# Nanobody substitutions against an HTH merR-type domain-containing protein from Streptococcus anginosus

Target sequence: MTEWKTLKEVAEELGISKDLVKYHRKNLDIFQIERENGVYRVSPSGVEEIRSHLRKESYDATFEEKVMRRLHMIENQQEVIYSLLLKVLNERK

Starting nanobody, numbered sequentially along the chain: EVQLVESGGGLVQAGGSLRLSCVASGIGAILISMAWYRQPPGNERDWVATISGRRETYADSVKGRFTVSRDNAKNTLYLQMNSLEPEDTATYYCWDELNKIWGQGTLVTVSS

Predicted starting complex, target first:
Amino acid sequence: MTEWKTLKEVAEELGISKDLVKYHRKNLDIFQIERENGVYRVSPSGVEEIRSHLRKESYDATFEEKVMRRLHMIENQQEVIYSLLLKVLNERK
Amino acid sequence: EVQLVESGGGLVQAGGSLRLSCVASGIGAILISMAWYRQPPGNERDWVATISGRRETYADSVKGRFTVSRDNAKNTLYLQMNSLEPEDTATYYCWDELNKIWGQGTLVTVSS
């Protein structure tokens, strides 16, 4: 099912601390995480995004590798925002 | 209104390949964040893959075998399924995360 999970549930599923979940959630986009009544919930793709970051950091990733990964995620977030902006602008015409 | 129509399902032998399509139509269909789900017979609908912008994420059970992609010019979402296993048998649905719309599904049956 399309089961969204709290940060605590994600931590339990992935076997990591809640603080580490909080650290990695910063790479999630508006379709992967939502906040309702002060509670964050993560979509299935968001949980897998966090899990993927954990696997990659099981190597001795260099600072450069970590920065490049973050830049790639930021570039993707910009593309999503740009697409949403275009939709809003087209709807206002 | 946005409408999603899946196609490409069918019967395939284990080890085979199949490509599903999901064509979006209607006002507001921009395919910014799209996902595939599947519902095995007698089971709940499970997440398979998501494409958001250019970022792809996959359920662990399909990593390395399935590839999600999008052709914005055709308003079409694709799921390339390789190395199919009987456990992949399900009705596959596309999901538009922005508009909160499901497609009607396409059945994939993988025989041993």

All structures are predicted, and the binding outcomes are computed from their interfaces rather than measured.

## Design 1: G28L

G28L alters a CDR1 glycine whose backbone hydrogen-bonds to target K87. Versus the reference, initially the starting nanobody, G28L is predicted to bind about equally well. The variant's pose is uncertain, so the role of leucine cannot be read. G28 is kept.

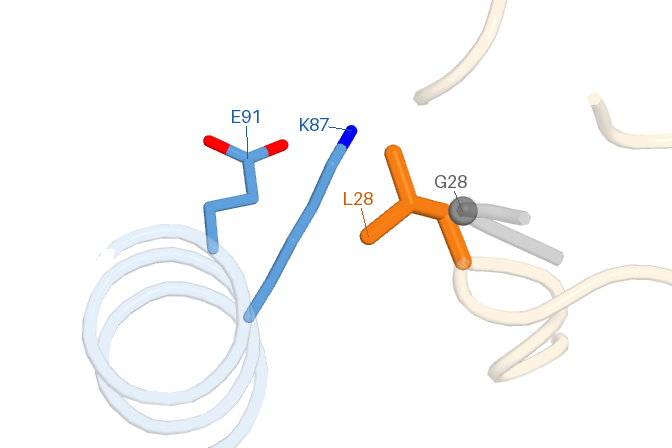
G28L near target K87 and E91, with the old side chain gray, the new one orange and target residues blue. The close-ups each come from a single predicted structure, whose polar contacts are dashed; the description keeps to bonds found in a majority of the models.

## Design 2: R55S

In CDR2, binder R55 forms salt bridges with target D29 and E49, hydrogen-bonds to Q32 and the side of the interface at N76, and rests against M73 and N76. The binder bearing R55S is expected to engage the target about as tightly as the reference does. Serine only grazes target E49 and N76, suggesting that arginine's contacts bring little net benefit, perhaps because immobilizing and desolvating a long, charged side chain is costly. The reference is unchanged.

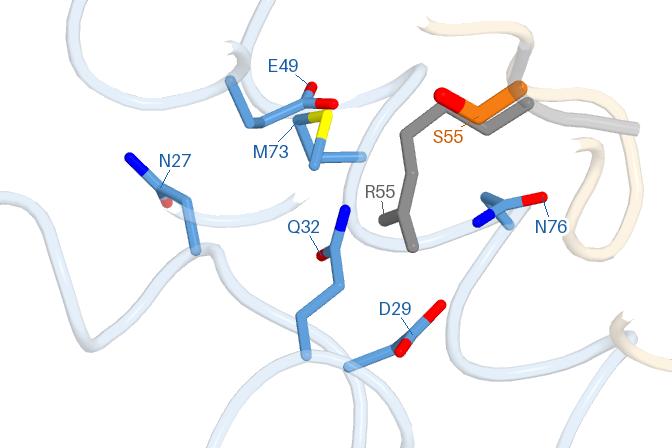
R55S with target D29, Q32, E49, M73 and N76.

## Design 3: R54N and R55H

R54N and R55H replace adjacent CDR2 arginines. Binder R54 has a salt bridge with target E79 and a backbone hydrogen bond to N76, while binder R55 reaches D29, Q32, E49, M73 and N76. Next to the reference, this variant is predicted to bind the target better.

N54 retains the bond to target N76 but not the salt bridge. H55 hydrogen-bonds to target E49 and lies against E49, M73 and N76. Elsewhere, binder N99 loses its hydrogen bond to target K87. A compact, polar ring may suit this partly acidic, partly nonpolar site, although the substitutions are not separated here. Both enter the reference.

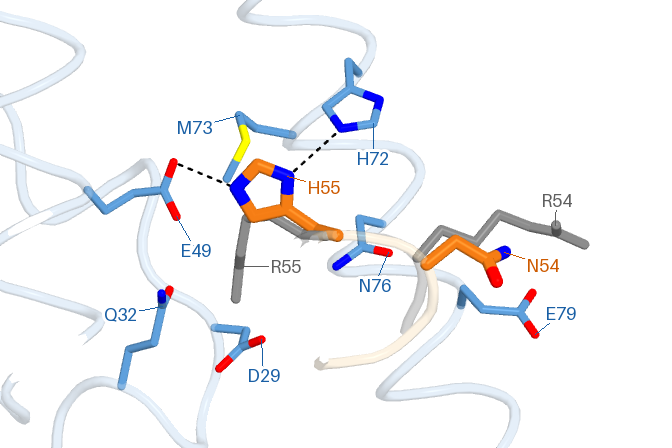
R54N and R55H with target D29, E49, M73, N76 and E79.

## Design 4: T57V

Binder T57, in CDR2, makes only faint contact with target Q32, S45 and E49. The T57V substitution greatly enhances predicted affinity for the target. Valine settles against the helical target residues S45 and E48. It is close to threonine in size, with a methyl in place of the hydroxyl, so the gain probably reflects a snug nonpolar fit where the hydroxyl had no steady partner. V57 is carried forward.

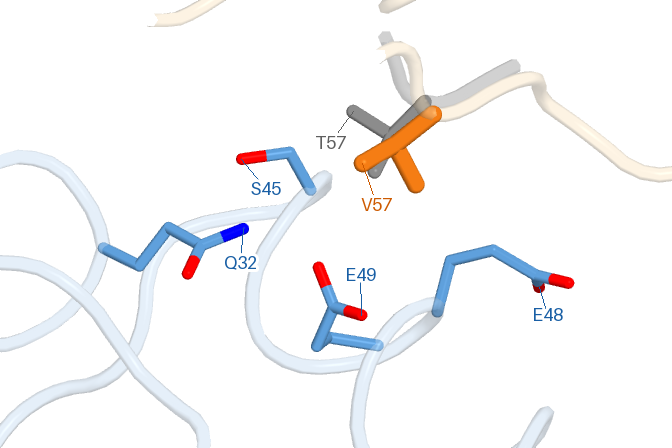
T57V with target Q32, S45, E48 and E49.

## Design 5: I32L and V57A

I32L changes a CDR1 residue nestled among target F31, V80, S83 and L84, and V57A shortens the side chain facing S45 and E48. Given these substitutions, predicted binding to the target drops sharply. No reliable pose emerges. Altered branching at 32 or lost bulk at 57 could each spoil the fit, and neither is adopted.

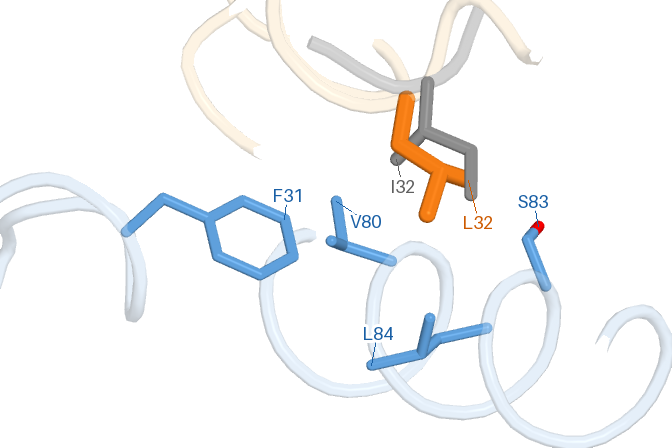
I32L with target F31, V80, S83 and L84.

## Design 6: G53P and H55R

G53P replaces a CDR2 glycine that skims target N76 and V80. H55R replaces the histidine that meets target E49, M73 and N76. Versus the reference, the pair is predicted to bind far worse. The model cannot place this binder with confidence. Proline may restrict a loop that needs glycine's freedom, but the arginine could also contribute. The reference stands.

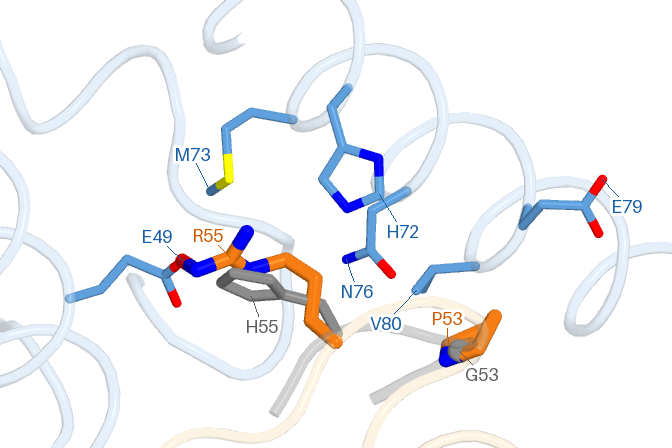
G53P and H55R with target E49, M73, N76 and V80.

## Design 7: S52Q

Binder S52, in CDR2, hydrogen-bonds to target D29 and has a backbone hydrogen bond with N76. The binder bearing S52Q is expected to engage the target much less tightly than the reference does.

Glutamine keeps the N76 bond and hydrogen-bonds to target Q32, but now merely leans on D29. Binder I32 also loses contact with target F31 and L84. The longer side chain appears to give up a short polar link while unsettling the neighboring hydrophobic contacts. S52 is retained.

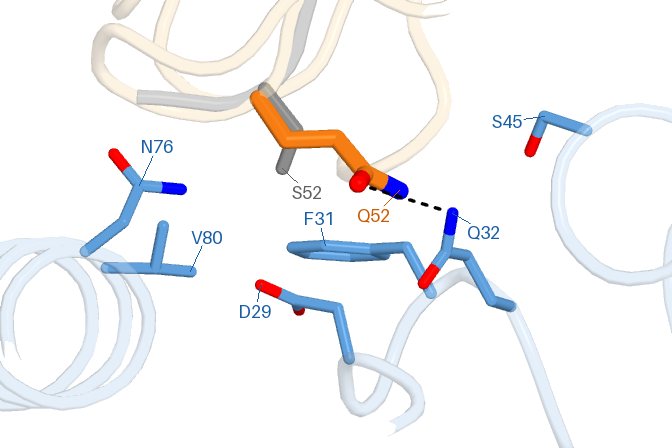
S52Q with target D29, F31, Q32 and N76.

## Design 8: S33N and L98N

S33N and L98N introduce asparagine into CDR1 and CDR3. Binder S33 touches target F31, and L98 lies across F31, L84 and K87. Next to the reference, this variant is predicted to bind the target far worse. Its pose is unresolved. A polar amide is a plausible mismatch for the hydrophobic surface beneath L98, though crowding at 33 is also possible. Neither substitution is kept.

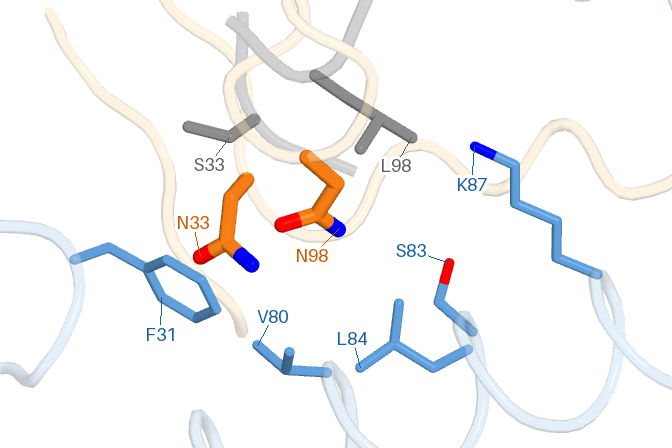
S33N and L98N with target F31, L84 and K87.

## Design 9: G53L and V57L

G53L adds a side chain where glycine lightly meets target N76 and V80, and V57L enlarges the one against S45 and E48. Together, the substitutions greatly reduce predicted affinity for the target.

The binder shifts. L53 contacts target D29, F31, Q77 and V80, and L57 sits against E48 and E49. Binder A29 and I30 gain contacts, but I32 leaves target S83, S33 leaves F31, and framework W47 leaves P44. The added bulk seems to force a less favorable arrangement, and the reference is unchanged.

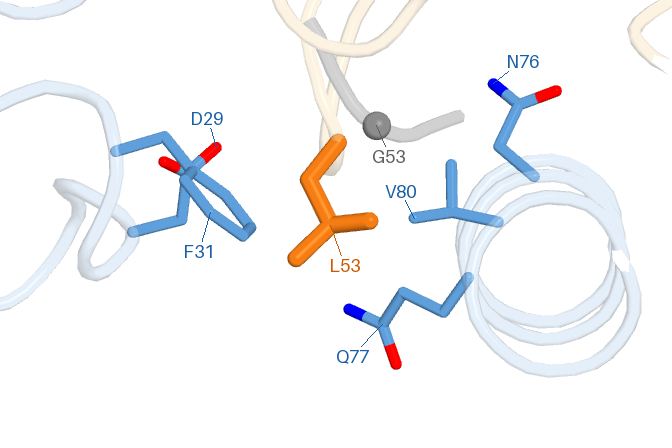
G53L with target D29, F31, Q77 and V80, with the old binder laid onto the new pose.

## Design 10: S33L and G53F

S33L and G53F enlarge the small binder residues beside target F31 and beside N76 and V80, respectively. Given this pair, predicted binding to the target drops.

The pose again moves. L33 meets target Q32 instead of F31, while F53 lodges among D29, F31, Q77, V80 and I81, with backbone hydrogen bonds to D29 and Q77. Binder I32 loses target S83 and L84, and W47 loses P44. As in design 9, new contacts apparently fail to repay the displacement. Neither substitution is adopted.

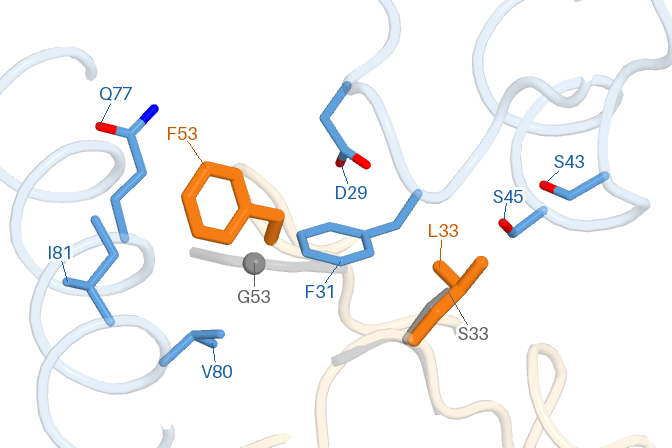
S33L and G53F with target D29, F31, Q77, V80 and I81, with the old binder laid onto the new pose.

## Design 11: S33A and S52R

S33A removes a hydroxyl beside target F31, and S52R replaces the serine bonded to D29 and N76. Versus the reference, the pair is predicted to bind far worse.

A33 still touches target F31. R52 forms salt bridges with target D29 and E49 and hydrogen-bonds to Q32, yet binder I32 parts from F31 and L84. The same loss accompanies S52Q, which points to length at 52 as the likely problem, even with complementary charge. Both serines remain.

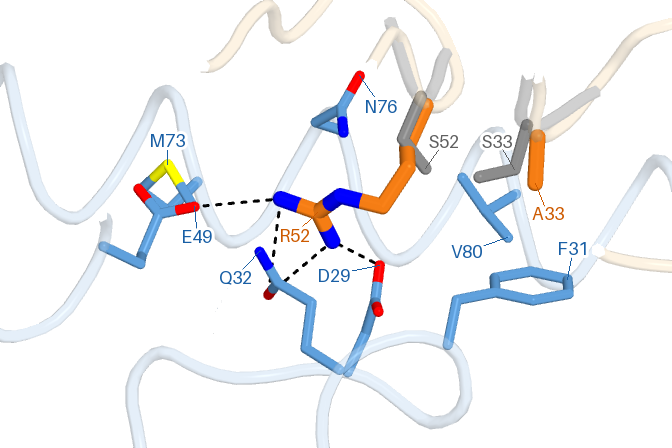
S33A and S52R with target D29, F31, Q32 and E49.

## Design 12: G28R and I32P

G28R and I32P both lie in CDR1, where G28 brushes target K87 and I32 covers F31, V80, S83 and L84. The binder bearing both is expected to engage the target much less tightly than the reference does. R28 scarcely reaches target N90, and P32 retains only F31. Loss of isoleucine's hold on the target helix is a plausible cause, though it is not isolated. The reference stands.

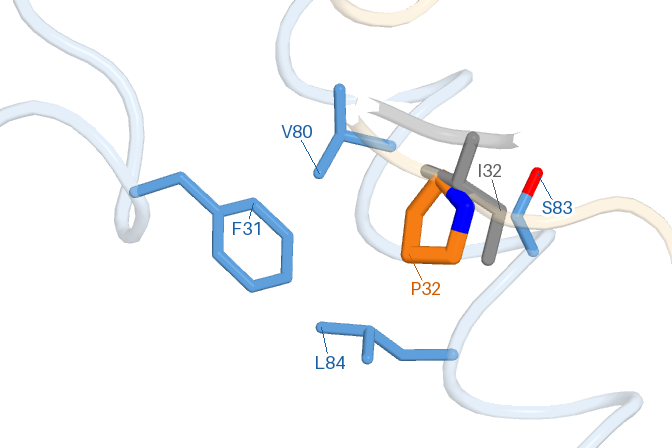
I32P with target F31, V80, S83 and L84.

## Design 13: S33G and N99E

S33G removes the side chain touching target F31. N99E changes a CDR3 residue with no steady target contact in the reference. Next to the reference, this variant is predicted to bind the target better.

E99 forms a salt bridge with target K87, G33 has only slight contact with F31, and binder I32 loses L84. The new charge pair is an attractive explanation, but extra room or flexibility at 33 may also help. Both substitutions enter the reference.

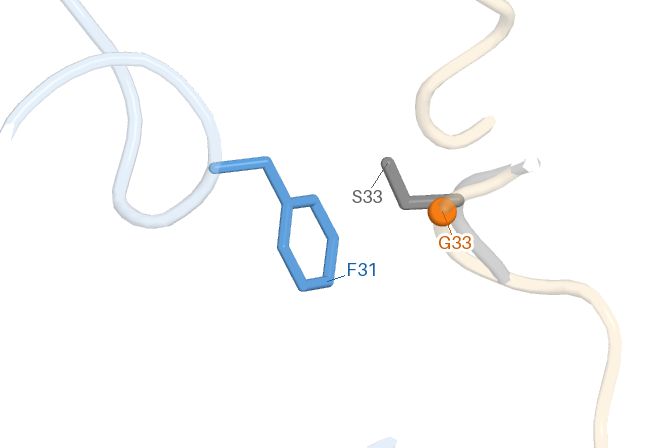
S33G with target F31.

## Design 14: H55T and E97W

In the current reference, binder H55 hydrogen-bonds to target E49 and H72 and also rests on M73 and N76, while E97 in CDR3 adjoins F31. The H55T and E97W substitutions together greatly reduce predicted affinity for the target. No dependable pose is obtained. Threonine may lack histidine's reach, or tryptophan may be too large beside target F31. Neither is kept.

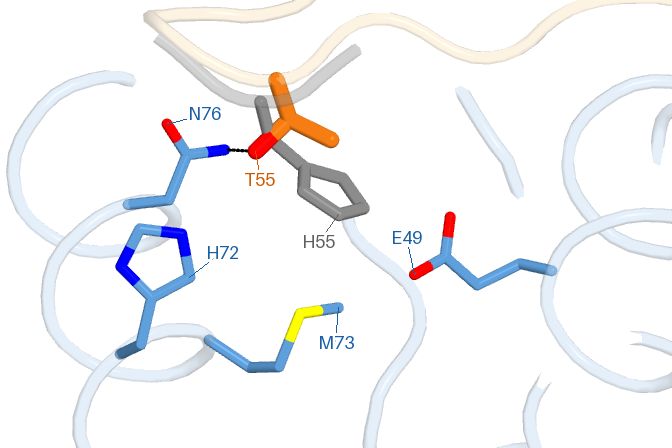
H55T with target E49, H72, M73 and N76.

## Design 15: E97M and E99Q

E97M and E99Q neutralize the CDR3 glutamates that touch target F31 and pair with target K87, respectively. Given these substitutions, predicted binding to the target drops.

M97 preserves the F31 contact, but Q99 hardly reaches K87, and binder G28 loses its backbone hydrogen bond to that lysine. The result is consistent with a benefit from negative charge at 99, although an effect of M97 cannot be excluded. Both glutamates stay.

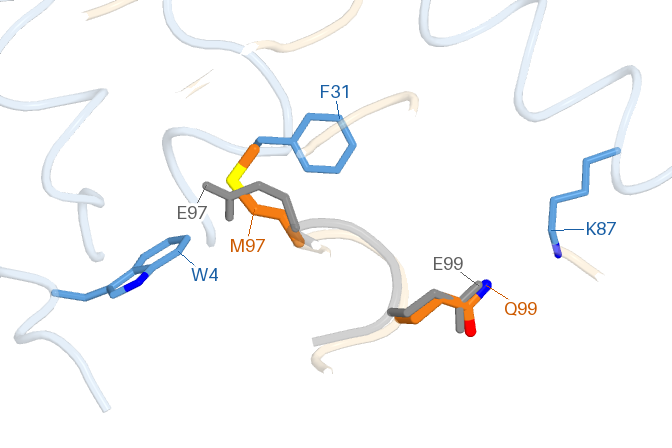
E97M and E99Q with target W4, F31 and K87.

## Design 16: H55R

H55R restores the starting arginine in place of the histidine that contacts target E49, H72, M73 and N76. Versus the reference, H55R is predicted to bind worse. Arginine forms a salt bridge with target E49 and still rests on M73 and N76, but it loses H72. This isolated comparison suggests that histidine's shape and hydrogen bonding are worth more here than a full positive charge. H55 is retained.

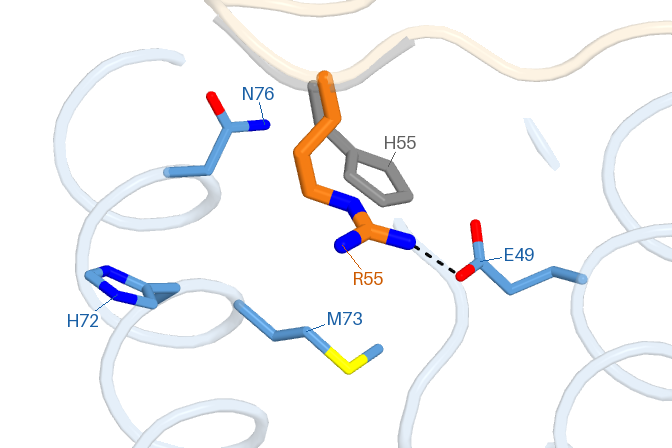
H55R with target E49, H72, M73 and N76.

## Overall best design

Design 13 is the best overall, carrying S33G, R54N, R55H, T57V and N99E. It has a confidently modelled interface and is predicted to bind far better than the starting nanobody.

Its sequence: EVQLVESGGGLVQAGGSLRLSCVASGIGAILIGMAWYRQPPGNERDWVATISGNHEVYADSVKGRFTVSRDNAKNTLYLQMNSLEPEDTATYYCWDELEKIWGQGTLVTVSS

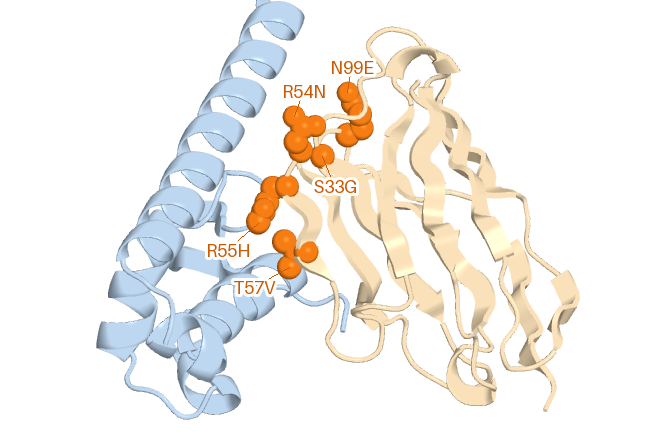
The whole final complex, with the target pale blue, the binder pale orange and side chains that differ from the start shown as orange spheres.

## What the predictions favor

The predictions favor compact CDR2 side chains. Single substitutions give the clearest support: valine over threonine at binder 57 against target S45 and E48, histidine over arginine at 55 among E49, H72, M73 and N76, and serine over glutamine at 52 beside D29. Binder N54, which hydrogen-bonds to target N76 and E79 in the final model, is supported only in combination.

Paired substitutions suggest keeping hydrophobic binder I32 against target F31, V80 and S83, and L98 against L84 and K87. They also favor glycine at 33 and 53, glutamate at 97 beside target F31, and glutamate at 99 opposite K87. The framework adds contacts that are not tested here, including binder W47 against target P44, S45 and E48, and a salt bridge from binder K63 to target E48.

The changes to avoid are long side chains at binder 52 and, less certainly, bulk or proline at 53, replacement of I32 or L98, and a smaller or larger residue than valine at 57. On this target, the predictions favor a close fit that preserves the pose over extra salt bridges or added bulk.